Substitutions in a nanobody against Leptospirillum CutA

The target is the cation tolerance protein CutA from Leptospirillum: MSVSLLLFSHPDVQAAEHLVRTLVEDRVIACGHLFPAGVSIYSWEGKTVRDQEVNVLVKLSRAACPVAMERIRAAHPYRVPEILSWSVEEGNPDYLEWVLSSSLLLRNEKESR

The starting nanobody (VHH) is: QVQLQESGGGLVQPGGSLRLSCIASGRTSDLIVMGWFRQVPGKERTFVSGIILGNDITYYVNSVKGRFTISRDRAKNTVYLQMNSLKPEDTAVYYCAARSLDLSEQYWGQGTQVTVSS

Predicted complex (target, then binder):
């Protein structure tokens, strides 16, 4: 069972934080680290575009990636948002196990509410 | 509403094999994942294995990797857990679980007992 990193950008820090919170609560991702808002610059053949965005680095199981990507895409204001993932080759074994157990999509038995 | 029914549990000797089945019925088209948990009396249920129904990606807790294999039959809405090289610590009630597309509901079967003893 493997761990993945997932990176996405978002123009609205509050919306990004809300999205990350819901993904954690739904056990889709183990955690998401929101970086301070930065500047995205694109420059090629004529014009430089400058946008303010936050980047979010997500840790999750590989199995949860398709669900996470679709949830992020569906909630994202852009039609073609930046959403990228990589496999983790090695890491702290206890941390990797925590990430896997926290992003299984399936919950342990839940107390009645 | 989804109903899950497990079968295939029983008594085996260490080193033996069992194949668990879980049949899903009802509103199954919204399910995105199915899997297995197990529970020893007095302890919480713990994850064993899961399968993503869209792309058949499988995953396992470390203690069963290489010994257990999850698979499914799309036509029968059935998920299997092939359990090989069974050990006494695998003794537990095994529960099938499934979760819906909107992630709001998770369904459980009634469980099937697996006992591994010499």
């Amino acid at each position: 069972m493997s761990v993945s990193l997932l990176l996405f950008s978002h123009p609205d820090v509050q919306a990004a934080e809300h999205l990350v919170r819901t993904l954690v609560e739904d056990r889709v991702i183990a955690c998401g680290h929101l970086f301070p808002a930065g500047v995205s610059i694109y420059s090629w053949e004529g014009k430089t575009v400058r946008d303010q965005e936050v980047n979010v680095l997500v840790k999750l199981s590989r199995a949860a990636c398709p669900v996470a990507m679709e949830r992020i895409r569906a909630a994202h204001p852009y039609r073609v948002p930046e959403i990228l993932s990589w496999s983790v080759e090695e890491g702290n074994p206890d941390y990797l196990e925590w990430v896997l157990s926290s992003s299984l999509l399936l919950r342990n038995e839940k107390e009645s509410r | 509403q989804v109903q899950l029914q497990e079968s295939g549990g029983g008594l085996v000797q260490p080193g033996g094999s069992l194949r668990l089945s879980c049949i899903a019925s009802g509103r199954t088209s919204d399910l995105i994942v199915m899997g297995w948990f197990r529970q020893v009396p007095g302890k919480e249920r713990t994850f064993v294995s899961g399968i993503i129904l869209g792309n058949d990606i499988t995953y396992y807790v470390n203690s069963v990797k290489g010994r257990f294999t999850i698979s499914r039959d799309r036509a029968k809405n059935t998920v299997y857990l092939q359990m090989n090289s069974l050990k006494p610590e695998d003794t537990a009630v095994y529960y099938c679980a499934a979760r819906s597309l909107d992630l709001s509901e998770q369904y459980w079967g009634q469980g099937t007992q697996v006992t591994v003893s010499s």

The site on CutA comprises the C-terminal loop from L104 onward, M1, the stretch from E25 to V28, and a helix bearing A63, P66, V67 and R71. Numbering is sequential along each chain and follows no antibody scheme. All structures and outcomes here are computed, and none has been measured. Each variant is made from, and compared with, the baseline, meaning the best design so far.

What happens with Y59T? In the binder's CDR2, Y59 rests against target M1, A63 and L104 and hydrogen-bonds to the L104 backbone.

Prediction: binding is expected to be about the same, and the baseline stays. T59 touches only target L104, while binder R99 gains a salt bridge to target D26. Perhaps the ring is dispensable, or the new bridge offsets its loss.

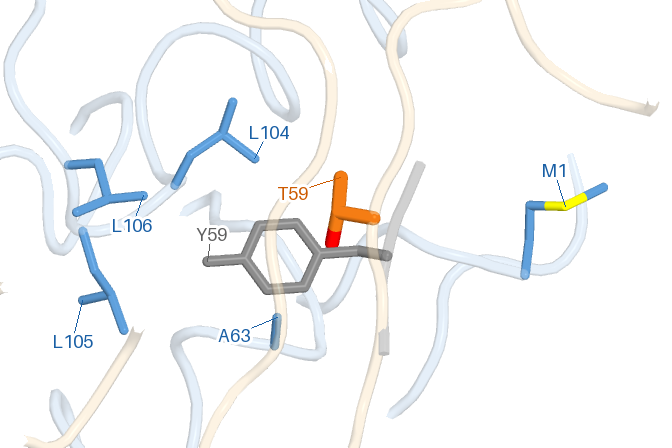
Y59T beside target M1, A63 and L104 to L106, with the old side chain gray, the new one orange and target residues blue. Only one of the repeated predictions is pictured each time, with dashes for its possible hydrogen bonds; the discussion ignores those that don't recur across predictions.

How does A98I fare? This CDR3 alanine only grazes target L106.

Prediction: the variant is a better predicted binder and becomes the baseline. I98 also only grazes L106, so the contacts do not explain the gain. The larger, branched side chain may help steady CDR3.

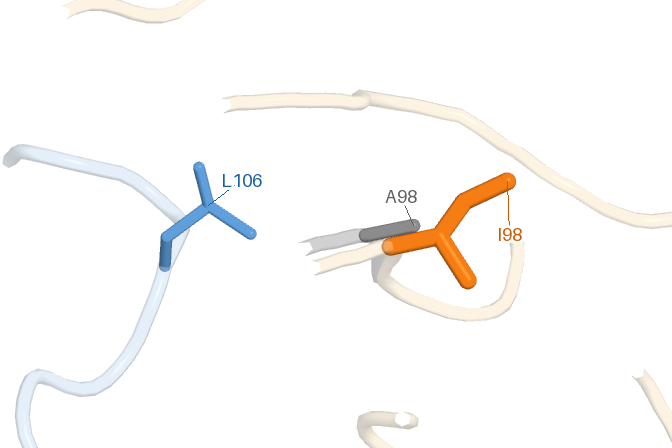
A98I beside target L106.

What about L103Y, also in CDR3? The leucine lies against target D26.

Prediction: the variant is predicted to bind more tightly, and the baseline becomes A98I+L103Y. Y103 keeps the D26 contact and reaches target V28 and R71. Elsewhere, binder I52 picks up target L105, and binder N62 loses a hydrogen bond to target E97. A broad ring with a polar tip probably suits this partly charged, partly hydrophobic patch better than leucine does.

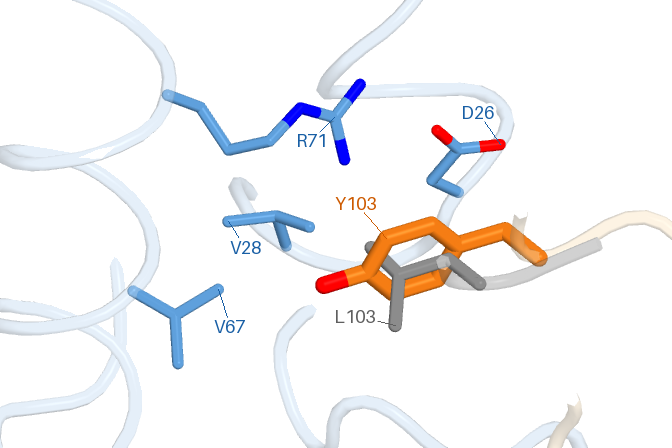
L103Y with target D26, V28, V67 and R71.

What does Q106H do? In the baseline, Q106 of CDR3 lies along target L106, R107 and E111. It hydrogen-bonds to the R107 backbone, and its own backbone bonds to E111.

Prediction: the computed effect is strongly negative, and Q106 stays. The variant cannot be placed reliably on CutA, so there are no new contacts to read. A rigid histidine ring may be unable to reproduce the hydrogen bond of the flexible glutamine.

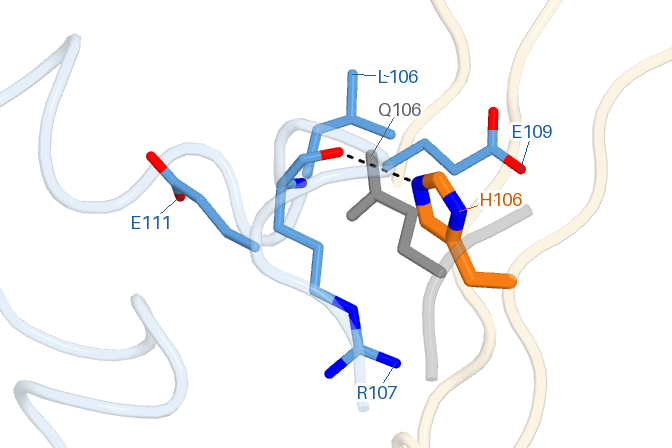
Q106H with target L106, R107, E109 and E111.

What would you expect from I98Y? Binder I98 makes only light contact with target L106.

Prediction: this is a much poorer predicted binder, with no dependable bound structure, and I98 is kept. Since isoleucine improves on alanine, the position may have room for moderate aliphatic bulk but not for a long aromatic side chain.

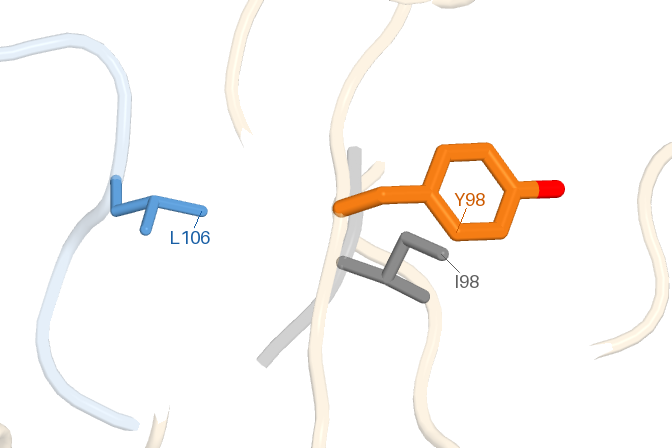
I98Y beside target L106.

How about I57R in CDR2? In the baseline, this isoleucine just brushes target P66.

Prediction: the variant is predicted to bind far more weakly and is dropped. Its placement is uncertain, and so faint an original contact does not explain the loss. A long, charged side chain may be hard to accommodate beside this nonpolar part of the helix.

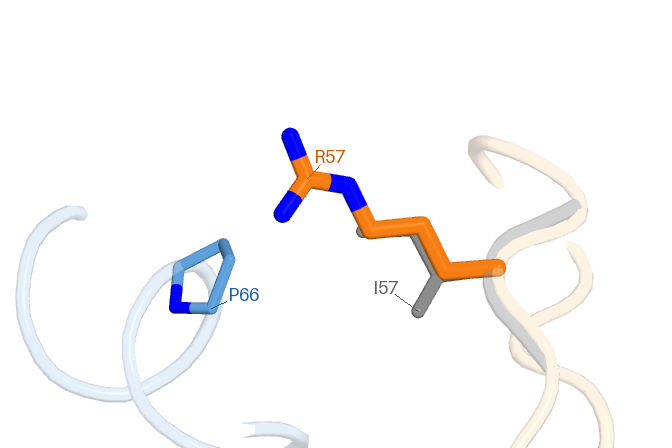
I57R laid onto the earlier design's pose, beside target P66.

What follows from Q106D? The binder's glutamine contacts target L106, R107 and E111, with a hydrogen bond to the R107 backbone.

Prediction: modelled binding is much weaker, no clear complex emerges, and the baseline stands. Aspartate could in principle pair with target R107, but it is shorter than glutamine and its side chain cannot donate a hydrogen bond. Target E109 and E111 may also repel it.

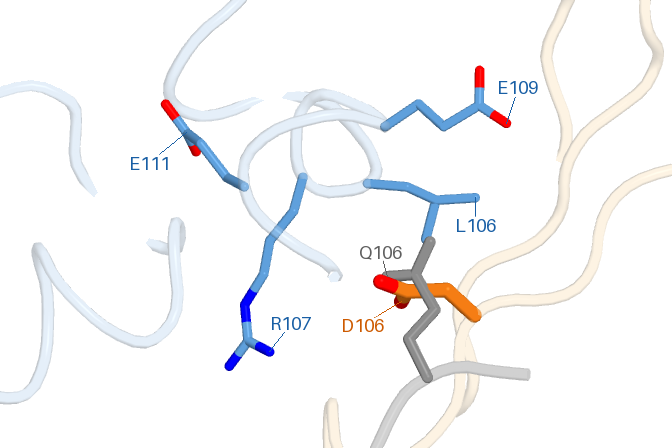
Q106D with target L106, R107, E109 and E111.

And A97D, at the base of CDR3? The alanine sits at the edge of contact with target L106.

Prediction: the substitution has a large negative predicted effect and is not kept. The binding geometry is unresolved. A plausible cause is the cost of putting a carboxylate, which needs water or polar partners, in a sheltered spot near a leucine.

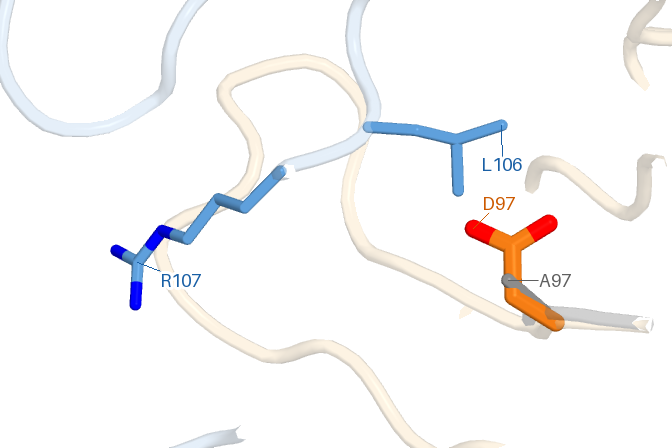
A97D superimposed on the earlier design's pose, with target L106 and R107.

Where does Y59D lead? The binder's tyrosine still covers target M1, A63 and L104 and bonds to the L104 backbone.

Prediction: the variant is a far poorer predicted binder, without a settled position on the target, so Y59 remains. Threonine is tolerated here, which means losing the ring is unlikely to be the whole cause. A negative charge against this hydrophobic patch is the likelier problem.

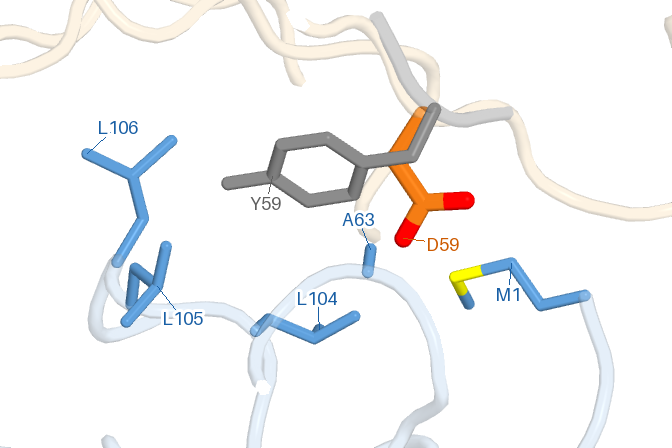
Y59D laid onto the earlier design's pose, with target M1, A63 and L104 to L106.

What is the effect of R99Y? This CDR3 arginine hydrogen-bonds to the backbones of target D26 and L105, and it leans on target R107, close to a like charge.

Prediction: binding is expected to be much weaker, and R99 is retained. No trustworthy arrangement is found. Tyrosine removes the like-charge pairing, but it probably cannot bridge separate stretches of target backbone as the guanidinium group does.

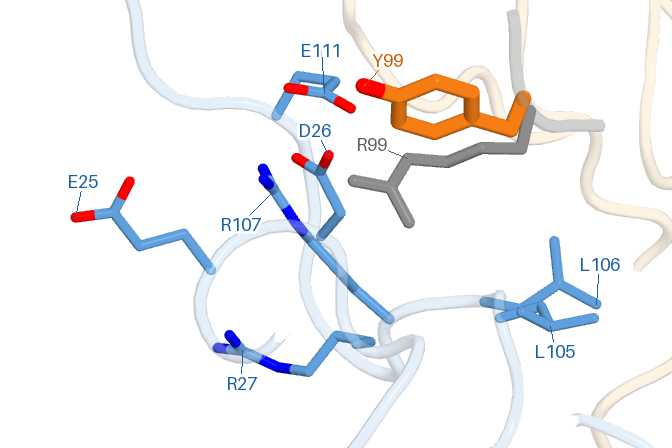
R99Y superimposed on the earlier design's pose, with target E25 to R27, L105 to R107 and E111.

How does Y103D compare? The binder's tyrosine spans target D26, V28 and R71.

Prediction: the modelled effect is sharply negative, the new contacts cannot be assigned, and Y103 stays. Although target R71 offers a positive charge, aspartate lacks the packing surface of leucine or tyrosine and would probably sit uncomfortably near target D26.

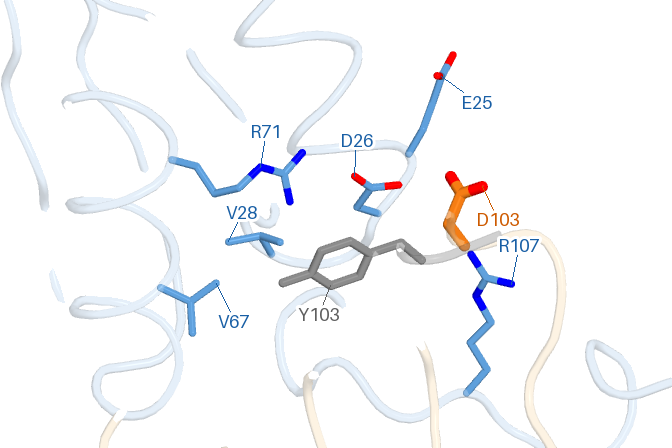
Y103D with target E25, D26, V28, V67, R71 and R107.

Suppose the substitution is Q106L: what then? The binder's glutamine combines packing against target L106, R107 and E111 with hydrogen bonding, and leucine is nonpolar and similar in size.

Prediction: this variant is predicted to bind much more weakly and is set aside, with no reliable complex to inspect. Histidine, aspartate and leucine all do badly here, which suggests that the position needs both the reach and the amide of glutamine.

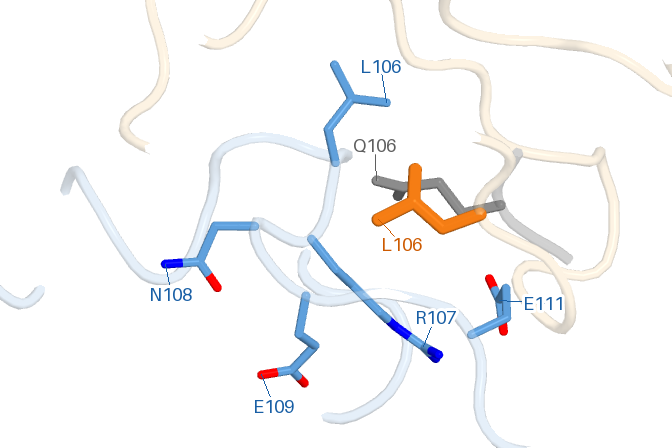
Q106L laid onto the earlier design's pose, with target L106 to E109 and E111.

What happens in CDR1 with V33L? The valine nestles against target L105 and L106.

Prediction: the result is a much poorer predicted binder, and V33 is kept. How it would sit on CutA is unclear. Leucine preserves the hydrophobic character, so its added length or different branching probably disturbs a close fit.

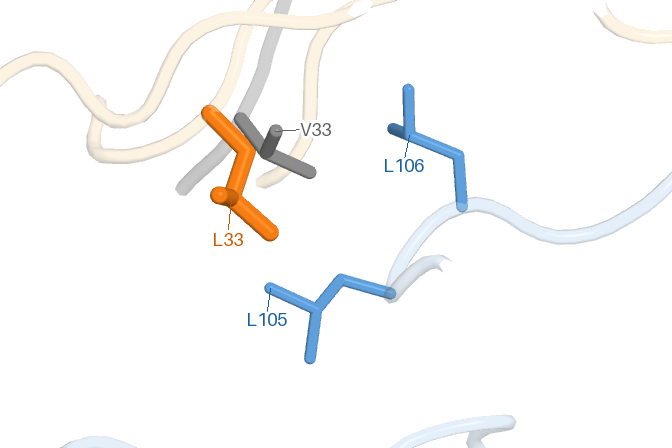
V33L with target L105 and L106.

How does R99V turn out? The binder's arginine rests on target R107 and links the backbones of target D26 and L105 through hydrogen bonds.

Prediction: the variant is expected to bind far more weakly, its position on CutA is in doubt, and R99 stays. Valine is short, and its side chain makes no hydrogen bonds. As tyrosine also does poorly, the arginine's bridging probably outweighs any repulsion from target R107.

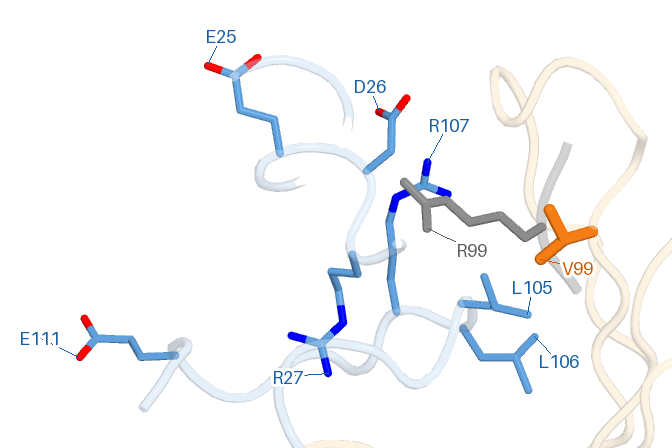
R99V with target E25 to R27, L105 to R107 and E111.

What of V33Y? Here an aromatic ring replaces the CDR1 valine that touches target L105 and L106.

Prediction: the computed effect is large and negative, and the baseline is unchanged. This variant also lacks a well-defined binding mode. Taken with V33L, it suggests that there is little spare room beside the target's leucines.

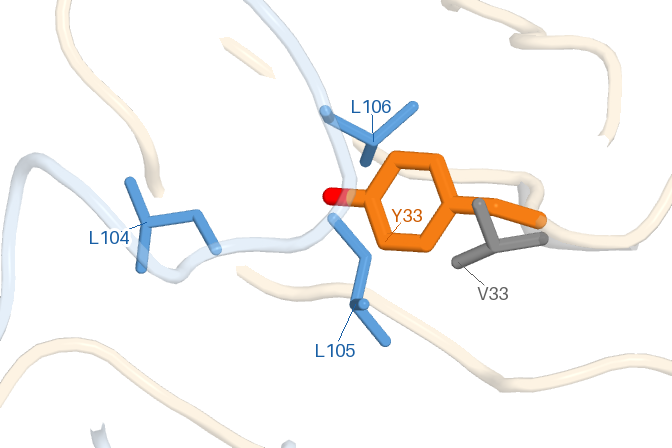
V33Y laid onto the earlier design's pose, with target L104 to L106.

What does I32L do? This CDR1 isoleucine has no consistent contact with the target.

Prediction: the variant is predicted to bind much more tightly and becomes the baseline. L32 only brushes target V67, too little to explain so large a gain. The different branching may settle CDR1 into a shape that fits the site better.

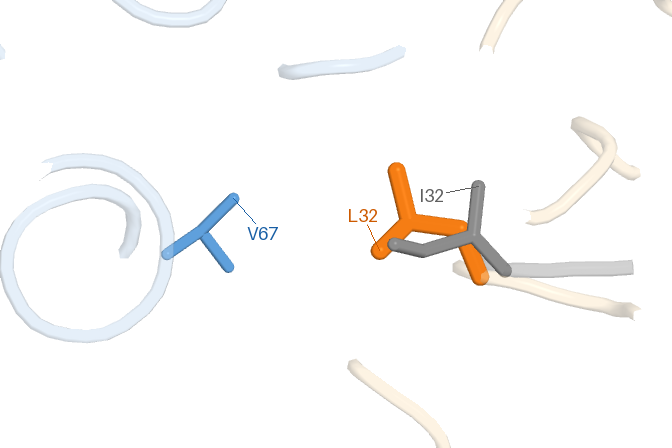
I32L beside target V67.

The best design overall is I32L+A98I+L103Y, a far better predicted binder than the starting nanobody, with a confidently modelled interface. Its sequence is: QVQLQESGGGLVQPGGSLRLSCIASGRTSDLLVMGWFRQVPGKERTFVSGIILGNDITYYVNSVKGRFTISRDRAKNTVYLQMNSLKPEDTAVYYCAIRSLDYSEQYWGQGTQVTVSS

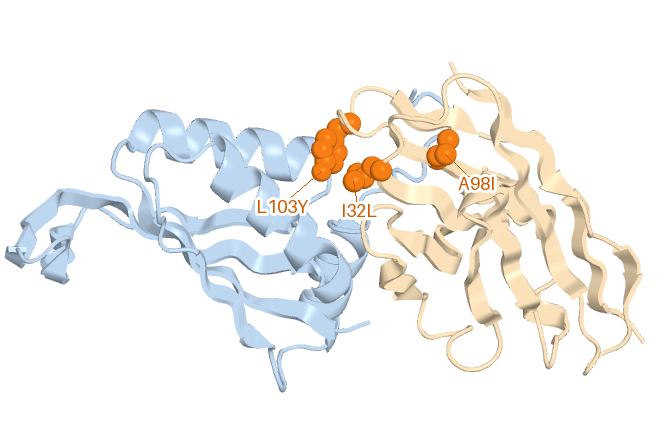
The whole final complex, with the target pale blue, the binder pale orange and the side chains changed by I32L+A98I+L103Y as orange spheres.

What, then, does this target want from a binder? The predictions favor a hydrophobic surface around target L104 to L106, supplied by binder V33, I52 and Y59 together with framework F37 and F47. They also favor hydrogen bonds to the target backbone, especially from an arginine at binder position 99 to target D26 and L105, and from a glutamine at binder position 106 to target R107. Framework R45 and W108 extend the interface to target N108 and E109, though no variant tests them.

Around this core, the predictions favor a binder with leucine at 32, a compact valine at 33, a mid-sized aliphatic isoleucine at 98, and a tyrosine at 103 spread across target D26, V28 and R71. Binder position 59 accepts tyrosine or threonine. The predictions count against aspartate at binder positions 59, 97, 103 and 106, arginine at 57, extra bulk at 33, tyrosine at 98, and replacements that give up the hydrogen bonding of R99 or Q106.